# A nanobody against a Eubacteriales zinc ribbon domain-containing protein

Target sequence: MFEKLHSTSQYKIVEETANGRRYCFYCDVSKTAVFTTGPVCADSPETELLLAWGQARSYFNGCSECGRWIRDEAYNIDEMKCIECAPNKIIPRFCTDCGSPLESGTDRCPRCGRQPGNRVAAG

Starting nanobody: EVQLVESGGGLVQAGGSLRLSCAASGSIFRSATVGWYRQAPGKQRVVVASINRGDDPDYSNSVKGRFTISRDNAKNTVYLQMNSLKPEDTAVYYCWLVTPDSDDYWGQGTQVTVSS

Predicted structure:
């Protein structure tokens, strides 16, 4: 049901030491490194990855639309989505008759009462 | 530069409890992931528990249900409450901190010895 979030962001093992492996987690949108873990070692690869991701998770935001993990700079906090799914600016709609701003989902201008053609302002 | 100072180690009988503390210098603690590693005699240093800046803890399977990690950002301090201690928990415990820029720091360690 809530499986849209990926289990982790994209990652690489960047160091193998006697004390375990260090994981670098990347933003899924910008493809840039976000966080490199301390050395982790566990009895299975799945458990090891979960320990590593636990160190890193708080530096990421989950996109509510595509489920990817996103650094702050590529995240639209107002929409709770990555900038690919929702650019940082909300593009407003305007009534073509009177110029009044229209709320999302409205079919009639609240000021003039007409069913406007939509003009989308550049964001 | 971050300095980490552990305290709270010692000798305890099996089944007992200890609480470790680690105080961090500087202003970076609030934004860091912090945790505890341990190194048993003749073994490698391994992660025991970590807690990220969102206050989300993670534990190795060997300590789940017995150990609790917590952080106090006002005091720049991370804690490890160790309950139901076993002789296998005998190790030097190291405080560890990693900054958002992925620079990590280690404490000098505190000895925990669990006697049977």
């Amino acid at each position: 049901m809530f499986e849209k979030l990926h289990s982790t962001s994209q990652y690489k093992i960047v160091e193998e030491t006697a004390n375990g492996r260090r994981y670098c987690f990347y933003c899924d949108v910008s493809k840039t490194a976000v966080f490199t873990t301390g050395p982790v070692c566990a009895d299975s690869p799945e458990t090891e990855l979960l320990l590593a991701w636990g160190q890193a998770r708080s530096y990421f935001n989950g996109c509510s639309e595509c489920g990817r993990w996103i650094r702050d700079e590529a995240y639209n906090i107002d929409e709770m989505k990555c900038i690919e799914c929702a650019p940082n600016k909300i593009i407003p709609r305007f009534c073509t008759d009177c110029g009044s701003p229209l709320e999302s989902g409205t079919d009639r201008c609240p000021r003039c009462g007409r069913q406007p053609g939509n003009r989308v302002a550049a964001g | 530069e971050v300095q980490l100072v552990e305290s709270g180690g010692g000798l305890v009988q099996a089944g007992g409890s200890l609480r470790l503390s680690c105080a961090a210098s500087g202003s970076i603690f609030r934004s860091a992931t912090v945790g505890w590693y341990r190194q048993a005699p003749g073994k490698q240093r391994v992660v025991v528990a970590s807690i990220n800046r969102g206050d989300d803890p993670d534990y190795s399977n060997s300590v789940k249900g017995r150990f609790t990690i917590s952080r106090d950002n006002a005091k720049n301090t991370v804690y490890l409450q160790m309950n139901s201690l076993k002789p296998e928990d005998t190790a030097v415990y190291y405080c560890w901190l990693v900054t958002p820029d992925s620079d990590d720091y280690w404490g000098q360690g505190t000895q925990v010895t669990v006697s049977s």

The site on this zinc ribbon domain-containing protein spanned a helical face (Leu51, Gly54, Gln55, Arg57, Ser58, Tyr59), strand residues including Arg22 and Phe35, and loops around Asn19 and Pro39. Numbering runs sequentially along each chain, not by an antibody scheme. All complexes were computer models, and effects on binding were estimated from their interfaces rather than measured.

## CDR1 and CDR2 along the helix

The first mutant combined Ala32→Met in CDR1 with Gly54→Asn's longer relative, Gly54→Gln, in CDR2. The original residues only grazed target Tyr59 and Ser58, respectively. Predicted affinity was essentially unchanged, and the parent sequence was kept. Gln54 packed against Ser58, but Met32 found no stable partner. New framework contacts with target Cys41 may have been offset by the hydrogen bonds lost from binder Ser31 and Thr33.

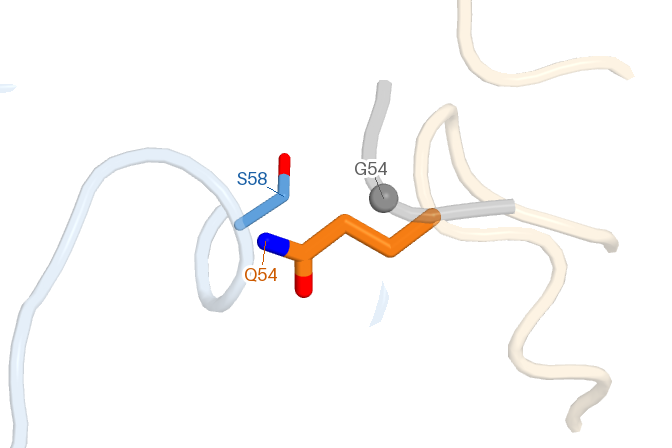
Gly54→Gln beside target Ser58, with the old side chain gray, the new one orange and the target blue. Throughout, dashed lines are the polar contacts of just the one model drawn; the text goes by what most predictions agree on, which may be fewer bonds.

Asp56→Glu lengthened a CDR2 side chain that had no lasting contact with the target. Predicted affinity rose, and this mutant became the parent sequence. Glu56 formed a salt bridge with target Arg57, probably because the extra methylene brought its carboxylate within reach.

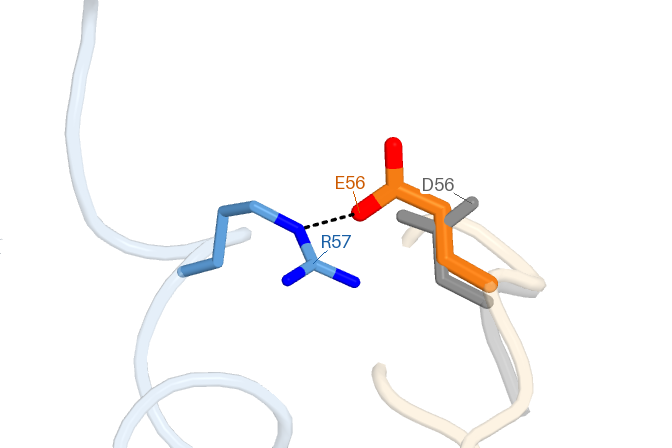
Asp56→Glu with target Arg57.

## CDR3 and CDR2 across the site

Gly54→Ala, at the edge of target Ser58, was paired with Val98→Pro in CDR3, where valine lay against target Phe35. The pair was predicted to impair binding. Both positions kept their contacts, but hydrogen bonds to target Tyr59 and Thr36 disappeared, as did binder Pro100's packing on Tyr59. Proline's constrained backbone may have reshaped CDR3.

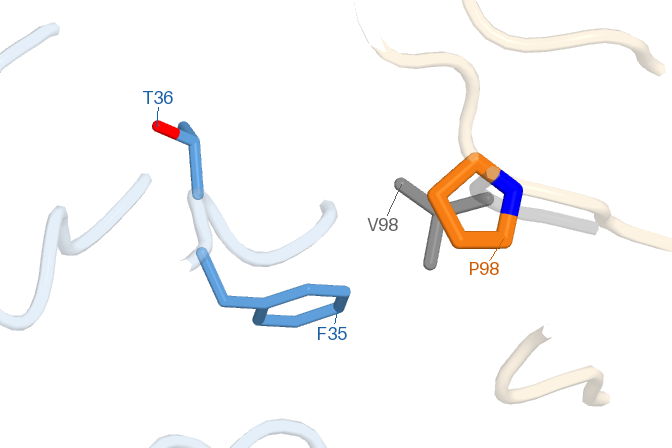
Val98→Pro near target Phe35 and Thr36.

Tyr59→Ser changed the binder's own Tyr59, which brushed target Leu51, while Asp104→Thr changed CDR3's salt-bridge partner for target Arg22. Predicted affinity fell sharply. Ser59 still brushed Leu51, and Thr104 hardly reached Arg22. Losing the charge pair with no replacement was a plausible cause, though the tyrosine may also have supported the nanobody's fold.

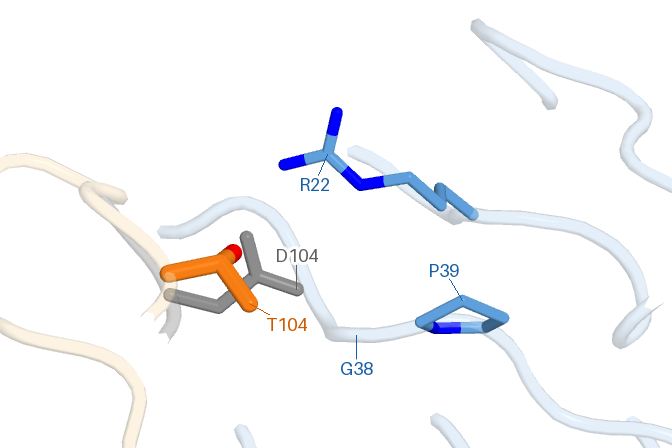
Asp104→Thr with target Arg22, Gly38 and Pro39.

Ala32→Leu enlarged the residue skirting target Tyr59, and Asp58→Gly removed a CDR2 side chain that was salt-bridged to target Arg57. Together they were predicted to impair binding severely. No reliable complex emerged, so the lost charge and a possibly looser backbone remained only candidate explanations.

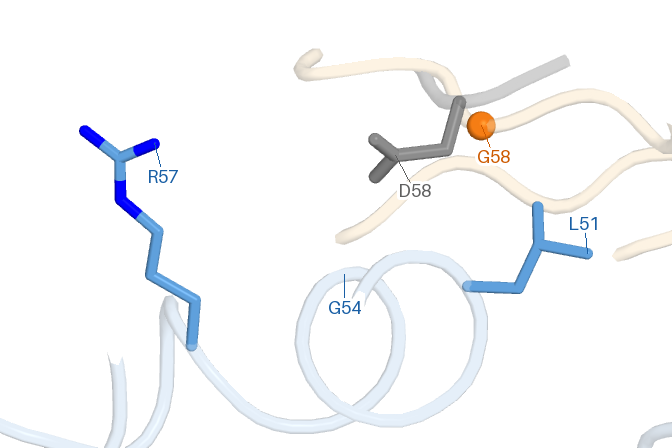
Asp58→Gly near target Leu51, Gly54 and Arg57.

Arg53→Leu in CDR2 and Pro100→Leu in CDR3 replaced residues that packed on target Tyr59. The arginine also hydrogen-bonded to the backbone of target Ser58. A steep fall in predicted affinity followed. Both leucines still touched Tyr59, and Leu53 bonded to Ser58 through its own backbone, but binder Thr33 lost its backbone bond to Tyr59. Hydrophobic contact alone apparently could not preserve the arrangement.

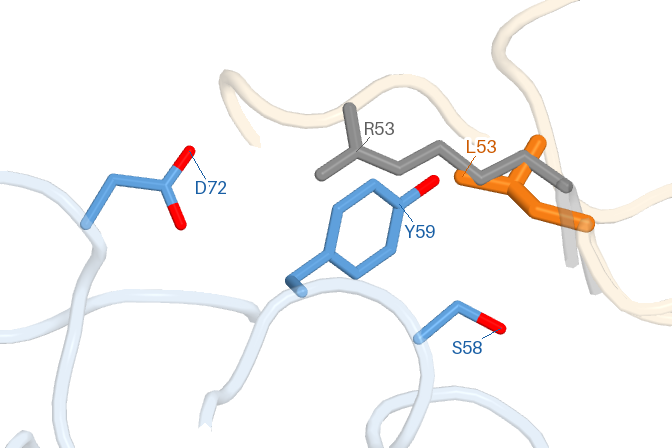
Arg53→Leu with target Ser58, Tyr59 and Asp72.

The next mutant carried Tyr59→Val, at the binder position near target Leu51, and Pro100→Ile, at the one resting on target Tyr59. Its predicted affinity fell. Both contacts persisted and binder Asp58 gained packing on Leu51, so the contacts did not explain the decline.

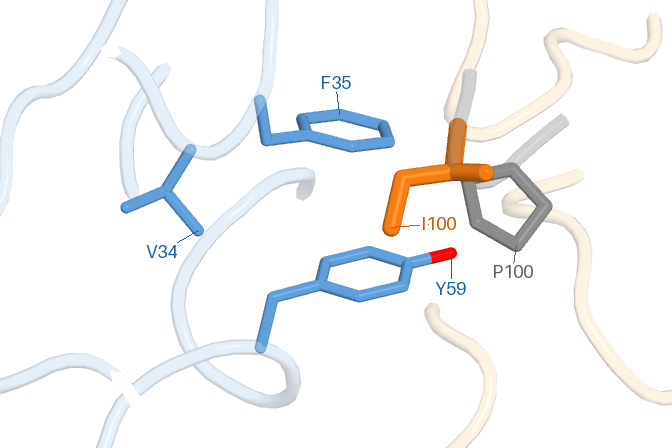
Pro100→Ile with target Val34, Phe35 and Tyr59.

Gly54→Asn and Thr99→Asp (CDR3) altered residues in light contact with target Ser58 and Phe35, respectively. They were predicted to improve binding, and both entered the parent sequence. Asn54 packed on Ser58, while Asp99 stayed peripheral. Binder Thr33 gained a hydrogen bond to target Tyr59 and Pro100 reached Phe35, although Ser102 let go of target Thr36. A closer fit around the aromatic rings may have been responsible, but neither mutation was tested alone.

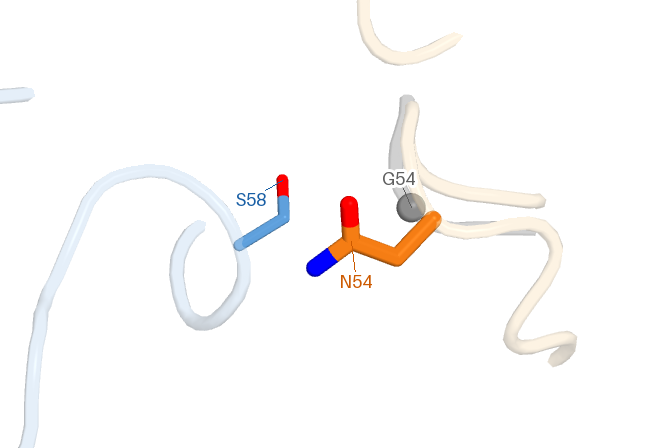
Gly54→Asn beside target Ser58.

## Around target Gln55, Ser58 and Tyr59

Asn52→Lys replaced a CDR2 residue packed against target Ser58, and Asp99→Thr restored the original residue at the fringe of Phe35 and Tyr59. Predicted affinity dropped heavily, and the model could not place the nanobody with confidence. Earlier parent sequences had accommodated Thr99, so suspicion fell on the long, positive lysine near target Arg57.

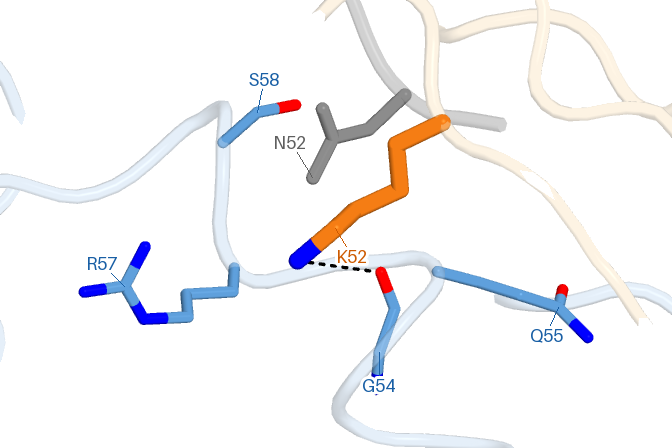
Asn52→Lys near target Gly54, Gln55, Arg57 and Ser58.

Thr33→Val changed a CDR1 residue hydrogen-bonded to target Tyr59 and the Gln55 backbone. It came with Asp58→Glu, at a salt bridge to target Arg57. This mutant was predicted to impair binding greatly. Val33 packed on Phe35, Gln55 and Tyr59 without hydrogen bonds, and Glu58 lay against target Gly54 with no salt bridge. Similar shape or charge seemed unable to substitute for well-placed polar groups.

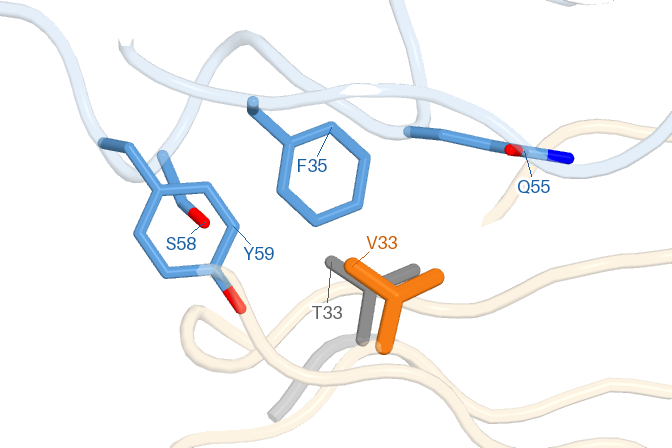
Thr33→Val with target Phe35, Gln55, Ser58 and Tyr59.

Ala32→Val was tried with Pro100→Trp. The alanine had grazed target Tyr59, and the proline had packed on both Phe35 and Tyr59. Predicted affinity fell a long way, leaving no dependable binding geometry. The large indole may have crowded those rings, or the branched valine may have disturbed CDR1.

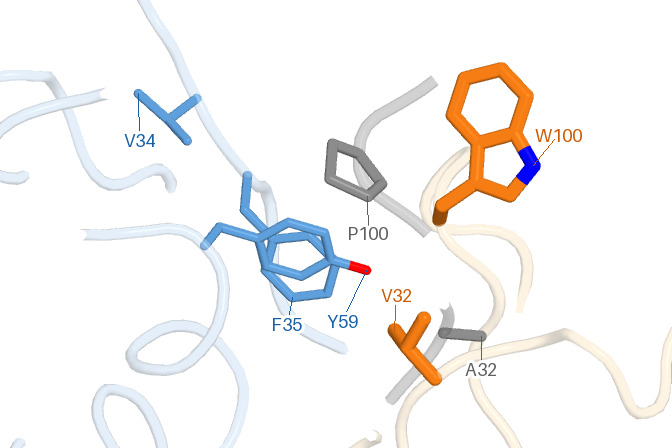
Pro100→Trp and Ala32→Val near target Val34, Phe35 and Tyr59.

Thr33→Trp and Asn52→Gln enlarged the binder residues that met target Gln55 and Tyr59, and target Ser58, respectively. The predicted loss of affinity was again large, with no trustworthy complex. Tryptophan lacks threonine's hydroxyl, and there may have been too little room against the helix for either side chain.

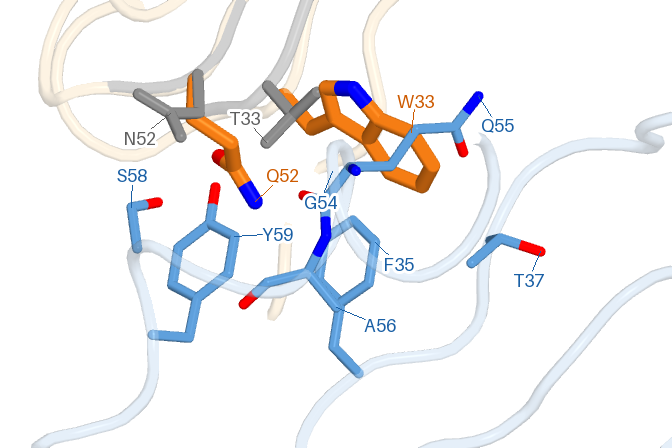
Thr33→Trp and Asn52→Gln laid onto the parent pose, near target Phe35, Gln55, Ser58 and Tyr59.

Ser50→Leu, at a CDR2 position just touching target Gln55, accompanied Pro100→Met, beside target Phe35 and Tyr59. These mutations were predicted to impair binding badly. Leu50 packed on Leu51 and Gln55, and the framework gained contacts with target Cys41 and Leu51. However, Met100 kept only Tyr59, binder Thr33 lost its bonds to that tyrosine, and binder Tyr37 lost its packing on target Pro39. The nanobody appeared to have shifted.

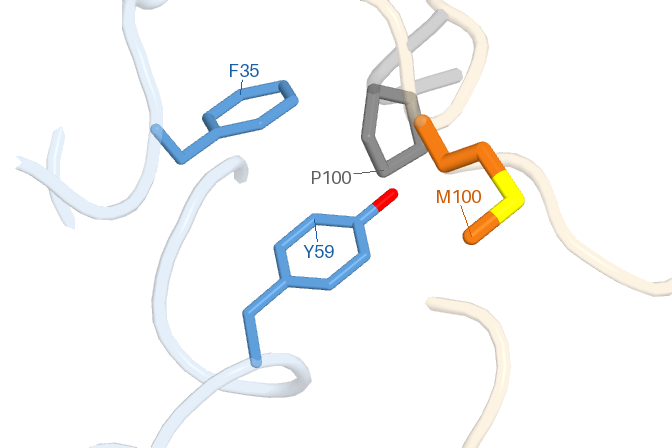
Pro100→Met with target Phe35 and Tyr59, with the old binder laid onto the new pose.

Asn54→Asp put a charge on the residue against target Ser58, and Pro100→Lys put one against target Phe35 and Tyr59. Predicted affinity fell. Asp54 kept its contact, but Lys100 lost Phe35, and Thr33 again lost its bonds to Tyr59. The resemblance to the Met100 mutant suggested that proline's compact ring helped organize this patch.

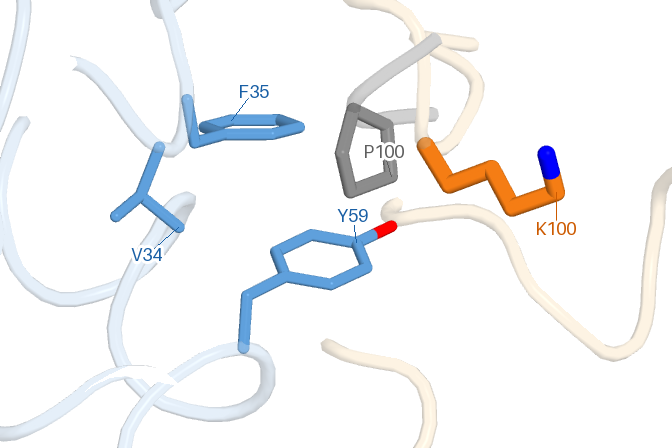
Pro100→Lys with target Val34, Phe35 and Tyr59.

## The strands and the end of the helix

Val98→Gly removed a side chain packed on target Phe35, and Asp104→Gln neutralized the partner of target Arg22. Predicted affinity rose, making this the parent sequence. Gly98 only skimmed Phe35 and Tyr59, but binder Trp96 now packed on Phe35. Gln104 lay against Arg22 while neighboring Asp103 took over the salt bridge, a replacement absent from the Thr104 mutant. Glycine's flexibility may have allowed the rearrangement, though the mutations were not separated.

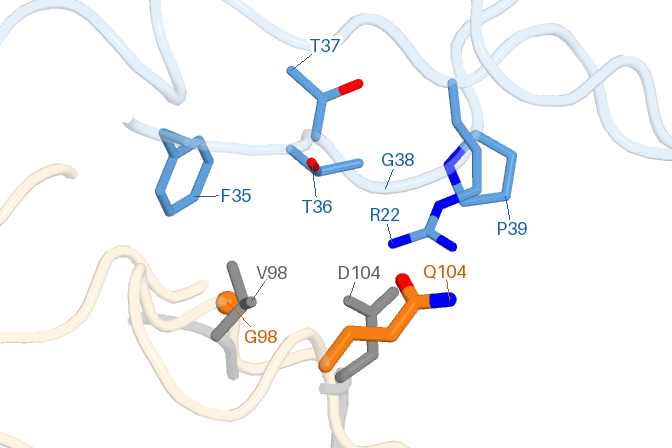
Asp104→Gln and Val98→Gly with target Arg22, Phe35 and Pro39.

Arg53→Gln was made alone, at the residue that bonded to the target's Ser58 backbone and packed on Ser58 and Tyr59. It was predicted to impair binding drastically, and no convincing complex formed. Like leucine, glutamine lacks arginine's reach and positive charge, which probably suited the exposed carbonyls near the end of the helix.

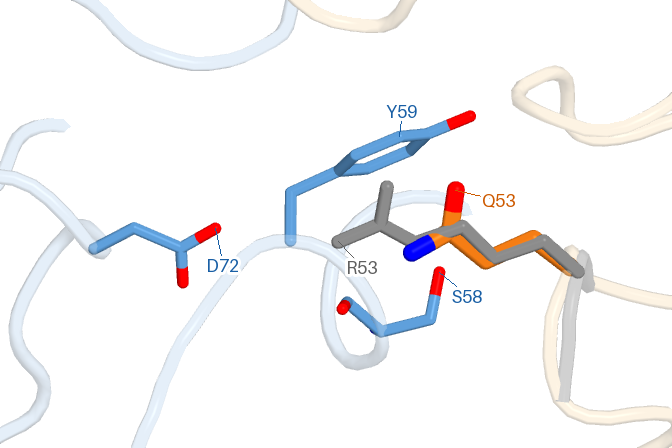
Arg53→Gln laid onto the parent pose, near target Ser58, Tyr59 and Asp72.

## What the target wants

The best design carried Gly54→Asn, Asp56→Glu, Val98→Gly, Thr99→Asp and Asp104→Gln. Its modelled interface was confident, and its predicted affinity was far above that of the starting nanobody.

Best sequence: EVQLVESGGGLVQAGGSLRLSCAASGSIFRSATVGWYRQAPGKQRVVVASINRNDEPDYSNSVKGRFTISRDNAKNTVYLQMNSLKPEDTAVYYCWLGDPDSDQYWGQGTQVTVSS

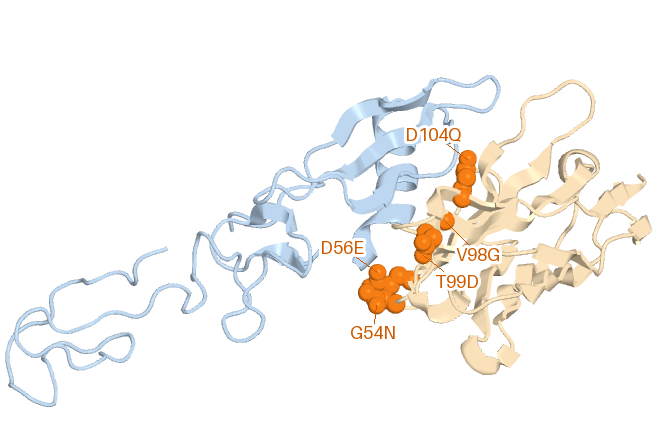
The whole final complex, with the target pale blue, the binder pale orange and the side chains that differ from the start as orange spheres.

Along the helix, the predictions favored a small hydroxyl side chain at binder position 33 for target Gln55 and Tyr59, compact Asn52 and long, basic Arg53 against target Ser58, and Glu56 reaching target Arg57. Only Arg53 and Glu56 were supported by single mutations.

In CDR3, they favored Trp96 and Pro100 around target Phe35, with an acidic partner for target Arg22, finally Asp103. Framework Tyr37 and Trp106 covered target Pro39, while Gln44 and Arg45 met target Ala18 and Asn19, although none of these framework residues was varied.

The models argued against replacing Arg53 and, on the weaker evidence of paired mutations, against replacing Pro100 or Asp58, enlarging positions 33 and 52, or leaving target Arg22 without a counter-charge. Added hydrophobic packing did not raise predicted affinity when hydrogen bonds to target Tyr59 were lost.